# Shaping a minibinder against a Methylobacterium cupin

The surface this minibinder covers, on a cupin domain-containing protein from Methylobacterium, is a patchwork of strands and loops. It mixes small hydrophobic side chains with charged ones and stretches of exposed backbone. Every structure and every effect on binding described here is computed, not measured.

Target sequence: MNVLDHARQDVEAWREGVDTRMRVSALTNAHQLCIFEQFCAPGLGAPVHIHAVEEVLEVMEGQAEITLGDESRVVTADQSVVIPAGMRHGFRNIGTGILKVRATLAAAIFEASYDGRGEVSRRYTPP

Starting binder, 85 residues: MPLLSGEGYNMAIFAVDNKPYQLYSKDGKFYFVDPSGKTYEFDDEDDLDEFAEEILDELDVDVEPESEFEDENGNPMIYLRAKRR

Modelled complex:
């Protein structure tokens, strides 16, 4: 049994005011899913994007406006949204403190295609 | 199956068994990216399509258009849903 100690894992700045900790991925021997957390300053989050796989986005602390397709909802602690593969989505911190979210993707790596940016991001692929 | 030229897209993405794949065109070249991030380059889109079809045959899946998005220049991109044969 290989136990992951998340307190010892790095936090990375993915963009201004958004820090990410990859908790479980292909680099930690996952094959089918990854789990990461993001810590977002007020007004910040993720621009609209899509994944080739399903995502569960959970708000752990704070208040997020989550957009899925044409719908937006306020999501708070202990609430989750299922984001279908290929659906445009994004979120922003609408509170005054740090927003903490936890995301699970149905792939062992992070991949995302950002709407209007022509950019595909891939992270945590094994060498 | 022409994943890019027959559909008019600069990029197509899909996943099989939780493994993401990507096809795209850039600067007159054509690319296939497998789940490990390995990138295959082609001078001719027909060669890309043939390579991608061989991969789909090995995976025993068909793909079909499901949703569209745009890059930063307004070029169309597409998500393909994979289905078992």
């Amino acid at each position: 049994m290989n136990v992951l100690d998340h307190a010892r894992q790095d936090v990375e700045a993915w963009r201004e005011g958004v820090d990410t900790r990859m908790r479980v991925s292909a680099l930690t021997n996952a094959h089918q899913l990854c789990i990461f957390e993001q810590f977002c300053a007020p007004g910040l989050g993720a621009p609209v994007h899509i994944h080739a796989v399903e995502e569960v986005l959970e708000v752990m602390e704070g208040q997020a406006e989550i957009t899925l397709g044409d719908e937006s909802r306020v999501v708070t602690a202990d609430q989750s949204v299922v984001i279908p593969a290929g659906m445009r989505h994004g979120f922003r911190n609408i509170g005054t403190g740090i927003l903490k979210v936890r995301a699970t993707l149905a792939a062992a790596i992070f991949e995302a295609s950002y709407d209007g940016r022509g950019e595909v991001s891939r992270r945590y692929t094994p060498p | 199956m022409p994943l890019l030229s027959g559909e008019g897209y600069n990029m197509a993405i899909f996943a099989v068994d939780n493994k993401p794949y990507q096809l795209y065109s850039k600067d007159g070249k054509f690319y296939f990216v497998d789940p490990s991030g390995k990138t295959y380059e082609f001078d001719d889109e027909d060669d890309l399509d043939e390579f991608a079809e061989e991969i789909l045959d090995e995976l025993d899946v068909d793909v079909e258009p499901e949703s569209e998005f745009e890059d930063e220049n307004g070029n169309p991109m597409i998500y393909l849903r994979a289905k078992r044969r």

Each design is made from, and compared with, the template: the best binder so far. Replacements are always in the binder.

## The loops at Gly86 and Gly116, and the strand at Val120

What happens with E70K in strand 5 and Y79A in strand 6?

The design is predicted to bind more weakly, and the template stays. The binder's Tyr79 lay against the target's Ala52, Ala85 and Gly86, while Glu70 made a backbone-to-backbone hydrogen bond with the target's Gly116. The variant cannot be placed reliably. Losing the aromatic ring may uncover that patch of small residues, though the charge reversal could also contribute.

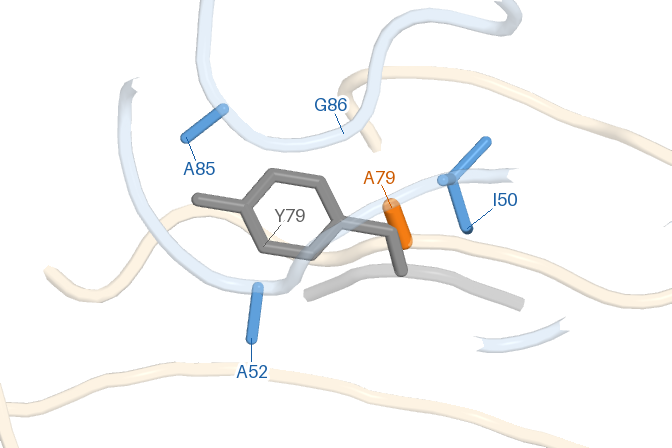
Y79A beside the target's Ile50, Ala52, Ala85 and Gly86, with the old side chain gray, the new one orange and target residues blue. The close-ups each come from a single predicted structure, whose polar contacts are dashed; the text goes by what most predictions agree on, which may be fewer bonds.

How does Q22E in strand 2 fare together with E72I in a loop?

The modelled interaction gets much weaker, so neither is kept. The binder's Gln22 rested on the target's Val120, and Glu72 bonded through its backbone to the target's Gly116. No dependable arrangement emerges for the variant. A negative charge may be costly against a hydrophobic valine, but the two effects cannot be separated.

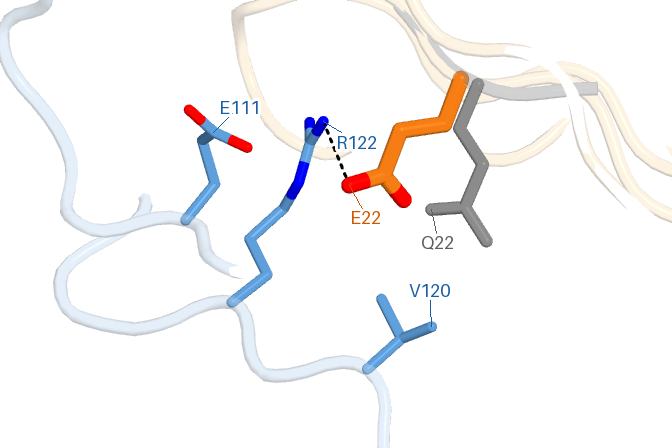
Q22E with the target's Glu111, Val120 and Arg122.

What about P20K in strand 2 with D71I in strand 5?

This pair comes out far behind in the prediction and is dropped. The binder's Pro20 sat against the target's Ile109 and Glu111, its backbone hydrogen-bonded to Arg122, while Asp71 only grazed target residues 116 to 118. The variant's position is uncertain. Perhaps proline's compact ring fits where a long lysine cannot.

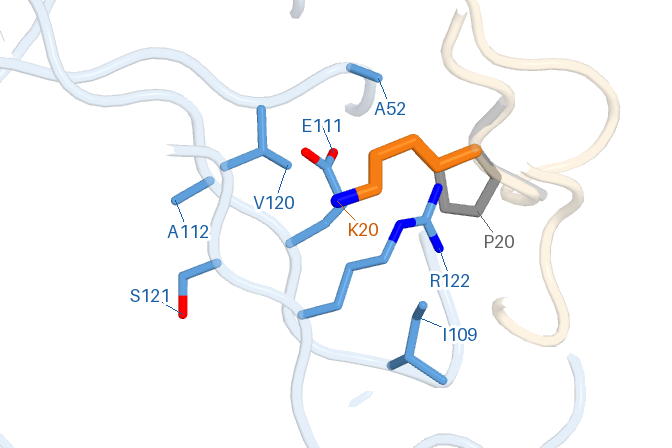
P20K, overlaid on the template's pose, near the target's Ile109, Glu111 and Arg122.

## Around Met87, Ile109 and Pro126

What follows from S36Y in a loop and S67R in strand 5?

The design is predicted to bind more tightly and becomes the template. The binder's Tyr36 leans on the target's Pro126, which serine hardly reached. Ser67 hydrogen-bonded to the backbone of the target's Gly86; Arg67 bonds to that of Ala85 and lies along Met87. The target's Arg122 also trades a hydrogen bond with the binder's Pro20 for one with Gln22. Both larger side chains add packing, so either could be responsible.

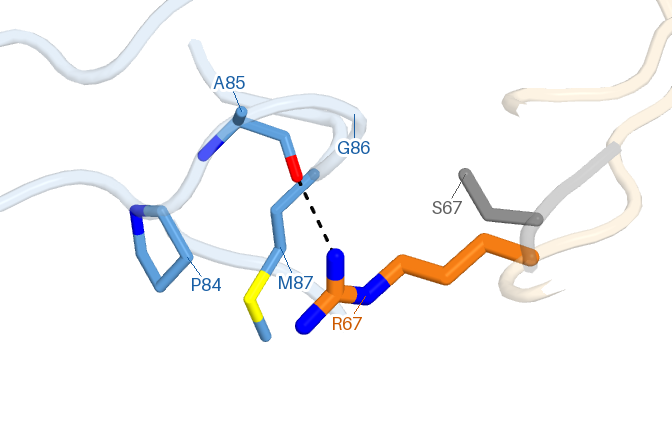
S67R beside the target's Pro84, Ala85, Gly86 and Met87.

What does the loop replacement P35M do?

The prediction is essentially unchanged, and the template keeps Pro35. Proline and methionine both merely brush the target's Ile109, so the longer side chain seems to find nothing more to hold.

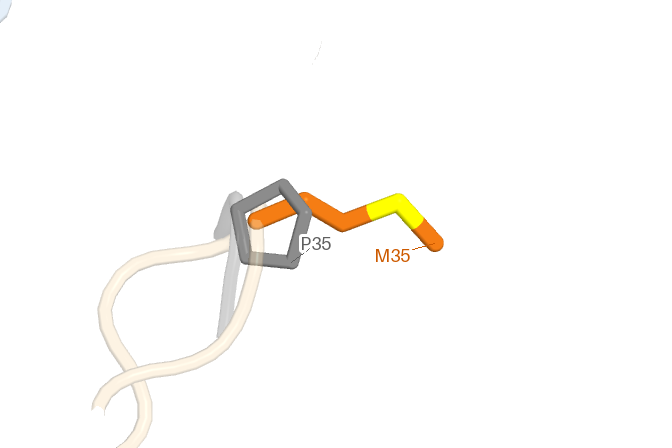
P35M, with no target residue near enough to be drawn.

How does the binder respond to R67F in strand 5?

Predicted binding becomes far weaker, and Arg67 stays. Arginine both bonded to the backbone of the target's Ala85 and packed against Met87; with phenylalanine, no trustworthy complex is found. Serine and arginine can each donate a hydrogen bond to this loop, whereas phenylalanine cannot, which may explain the loss.

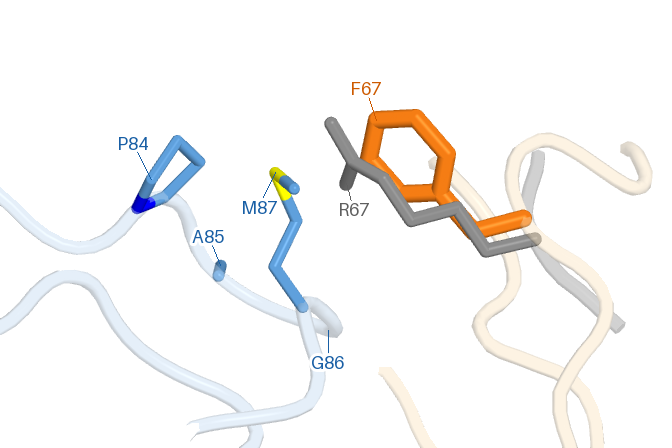
R67F beside the target's Pro84, Ala85, Gly86 and Met87.

## The patch from Ala52 to Arg122

Where do I13W in strand 1 and P20Y in strand 2 lead?

They fall far behind in the prediction and are discarded. The binder's Ile13 touched the target's Ala52, and Pro20 touched Glu111. The variant has no settled placement. Large aromatic rings may crowd these close contacts. Both designs that replace Pro20 fare badly, although each carries a second replacement.

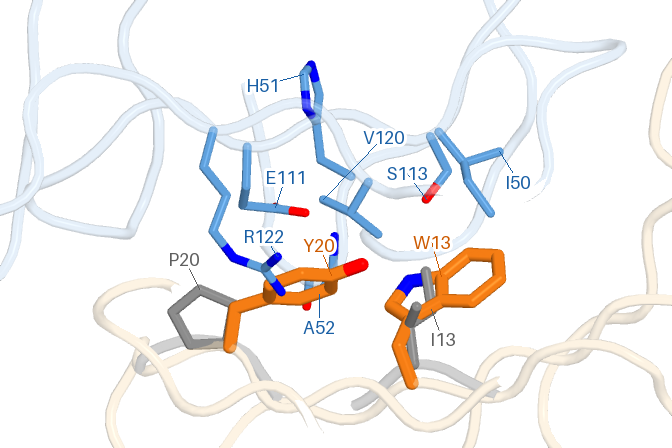
I13W and P20Y, overlaid on the template's pose, near the target's Ile50, Ala52, Glu111 and Arg122.

What is the effect of G37W in strand 4?

The modelled interaction weakens sharply, so glycine remains. The binder's Gly37 made only glancing contact with the target's Arg122, and the tryptophan variant cannot be docked with confidence. There may be no room for the ring, or the binder may need a backbone shape that glycine adopts most easily.

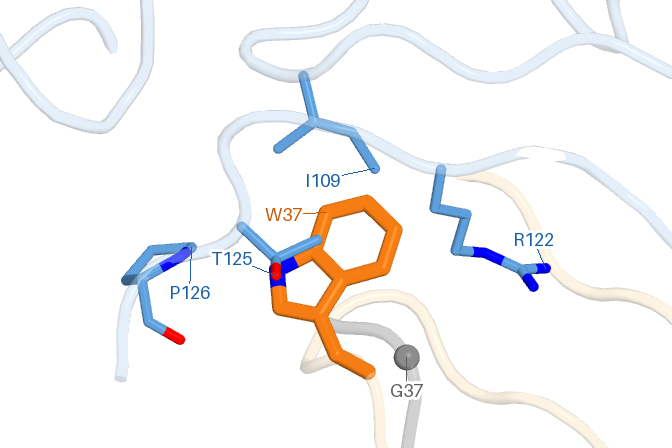
G37W, overlaid on the template's pose, near the target's Ile109, Arg122, Thr125 and Pro126.

## Strand 5 and the loop through Arg88

What comes of E66N and R67A, neighbours in strand 5?

The pair is predicted to bind much more weakly and is set aside. The binder's Glu66 had no consistent target contact, while Arg67 engaged the target's Ala85 and Met87. The variant's binding position is unresolved. Alanine, like phenylalanine, has no side-chain donor, making R67A the likelier cause, though E66N is not tested alone.

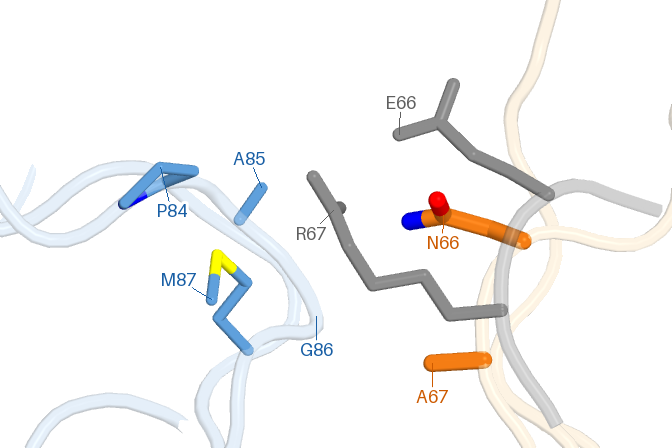
E66N and R67A with the target's Pro84, Ala85, Gly86 and Met87.

How do Y36L in a loop and E70Y in strand 5 compare with the template?

They come out behind in the prediction, and neither is retained. The binder's Leu36 still touches the target's Pro126, as tyrosine did. Tyr70 makes a backbone hydrogen bond with the target's Gly116, where Glu70 had no lasting contact. The binder's Lys26 loses a salt bridge to the target's Glu119, but these mixed changes do not clearly explain the result.

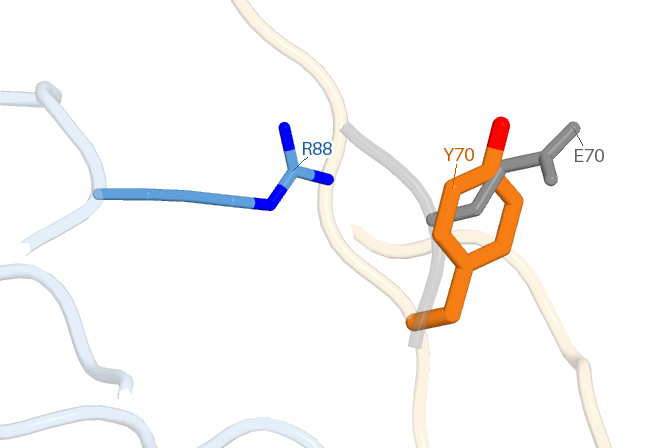
E70Y beside the target's Arg88.

## The stretch from Ala112 to Arg122

What changes with V33N in strand 3?

The modelled interaction gets stronger, and Asn33 enters the template. Like valine, it rests against the target's Arg122, whose charged group may prefer a polar neighbour. The contact gains lie elsewhere: the binder's Met11 meets the target's Ser113, Tyr24 meets Val120, and Gln22 bonds to the backbone of Ala112 instead of to Arg122. The Lys26 salt bridge disappears here too, so it seems dispensable.

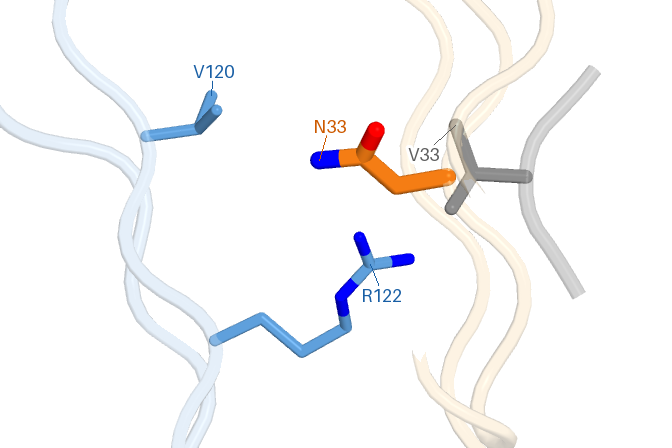
V33N with the target's Val120 and Arg122.

And M11H in strand 1?

This design comes out ahead in the prediction and takes over as the template. Methionine touched the target's Ser113; histidine reaches both Ser113 and Val120, and its compact, polar ring plausibly suits that mixed surface. The binder's Ile13 adds contact with the target's His51, Gln22 bonds to the backbone of Ser121, and Asp71 settles against Gly116. The binder's Phe69, however, leaves the target's Ile50.

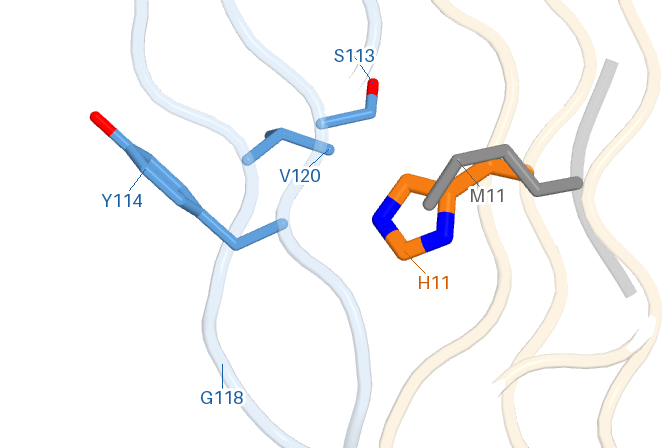
M11H among the target's Ser113, Tyr114, Gly118 and Val120.

## Between Arg88 and Gly118

What results from F69Q in strand 5 with N73H in a loop?

Tighter binding is predicted, and both pass into the template. The binder's Phe69 simply lay against the target's Gly86 and Arg88. Gln69 still packs against Arg88 and hydrogen-bonds to the backbone of both. Position 73 only skims the target's Gly116 either way, which suggests, without proving, that glutamine matters more. The binder's Asn10 and His11 gain bonds to the target backbone at Gly116 and Tyr114, and Tyr24 reaches Gly118, while Asp71 and Glu72 stop packing against Gly116.

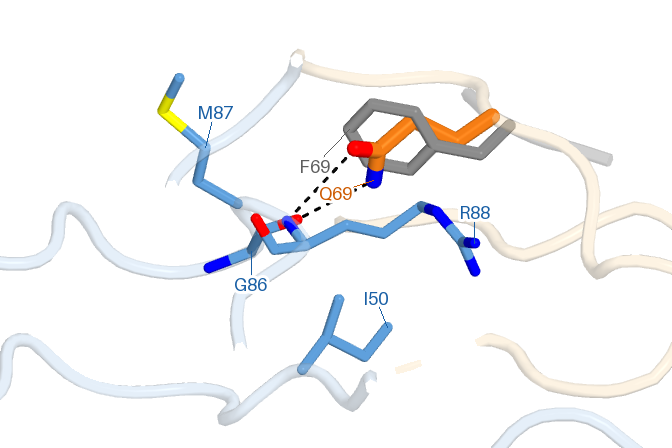
F69Q with the target's Ile50, Gly86, Met87 and Arg88.

What does D71E do in strand 5?

The design drops far behind in the prediction, so Asp71 stays. Aspartate nestled against the target's Asp115 and hydrogen-bonded to the backbone of Gly116. The glutamate variant has no reliable placement. Since the charge is unchanged, the extra length probably spoils a close fit.

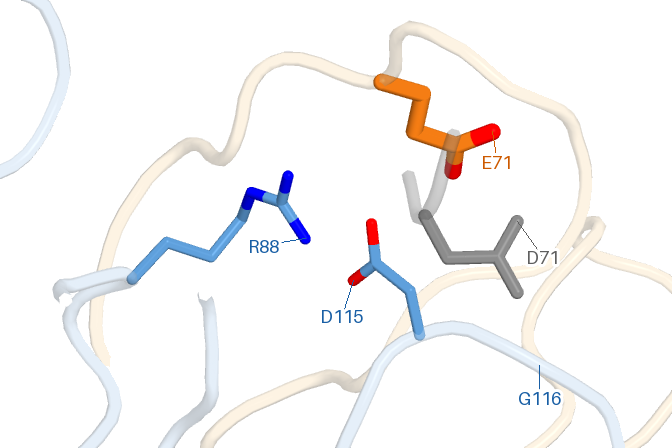
D71E, overlaid on the template's pose, near the target's Arg88, Asp115 and Gly116.

How does K26R in strand 2 turn out alongside E70K in strand 5?

Much weaker binding is predicted, and the template stands. The binder's Lys26 packed against the target's Gly118, whereas Arg26 only grazes Arg117. Position 70 stays at the fringe of the target's Arg88. The binder's Asn10 and His11 lose their bonds to the target backbone, and Tyr24 leaves Gly118. Added positive charge near target arginines may be unfavourable, but neither replacement is isolated.

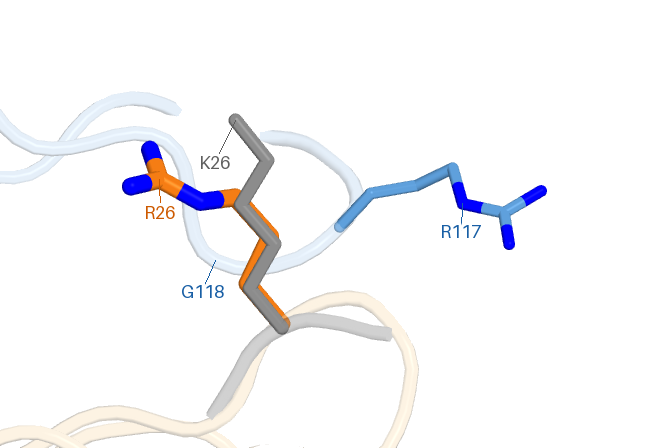
K26R beside the target's Arg117 and Gly118.

What about H11Y in strand 1 with T39E in strand 4?

The modelled interaction gets far weaker, and neither is adopted. The binder's His11 touched the target's Ser113 and bonded to the backbone of Tyr114, while Thr39 hydrogen-bonded to the target's Arg122. The variant cannot be positioned with any certainty. Tyrosine may be too large where methionine and histidine fit, or glutamate may be unable to reproduce threonine's bond.

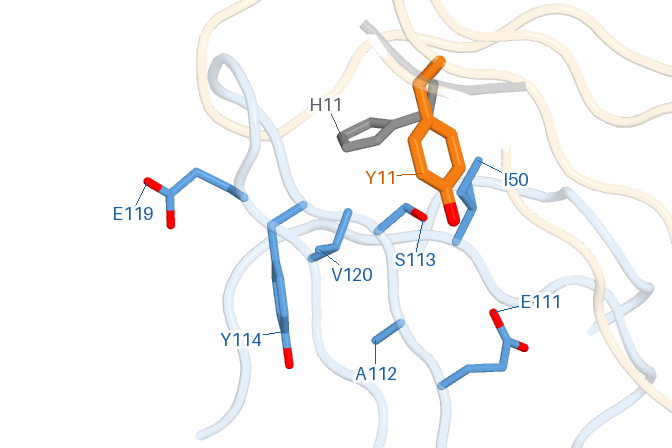
H11Y, overlaid on the template's pose, near the target's Ser113, Tyr114 and Val120.

## The whole interface

The best design overall carries M11H, V33N, S36Y, S67R, F69Q and N73H. It is predicted to bind much more tightly than the starting binder, with a confidently modelled interface.

Final sequence: MPLLSGEGYNHAIFAVDNKPYQLYSKDGKFYFNDPYGKTYEFDDEDDLDEFAEEILDELDVDVEPEREQEDEHGNPMIYLRAKRR

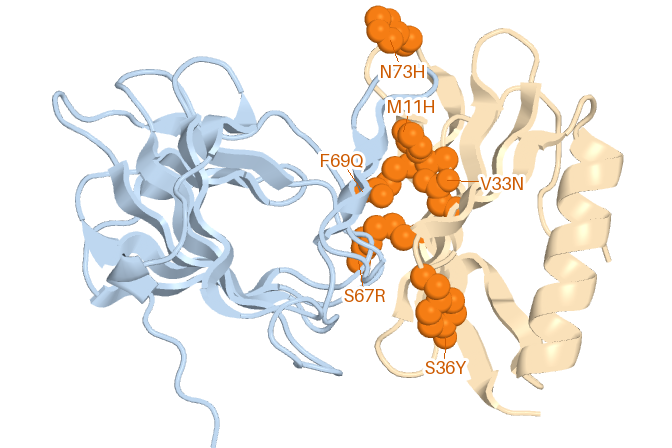
The final complex, with the target pale blue, the binder pale orange and side chains that differ from the start as orange spheres.

What does this target want from a binder?

The predictions favor a close-fitting hydrophobic centre surrounded by polar groups that reach the target's backbone. The binder's Ile13, Ala15 and Tyr79 cover the target's Ala52, and Pro20 lies against Ile109 and Glu111. Around them, the binder's Asn18, Gln22, His11, Gln69 and Asp71 bond to exposed target backbone, with histidine preferred over methionine at 11 and aspartate over glutamate at 71.

Arginine is favored at binder position 67, although in the final model it packs against the target's Gly86 and Met87 without its earlier hydrogen bond. The target's Arg122 is met by polar partners: the binder's Asn33, a salt bridge from Asp34, and hydrogen bonds from Thr39 and the backbone around Gly37.

The predictions argue most directly against tryptophan at binder position 37, phenylalanine at 67 and a longer acid at 71. With less certainty, because the replacements come in pairs, they also disfavor bulky rings at 11, 13 and 20, a negative charge at 22, lysine at 70, and trimming Arg67 or Tyr79 to alanine.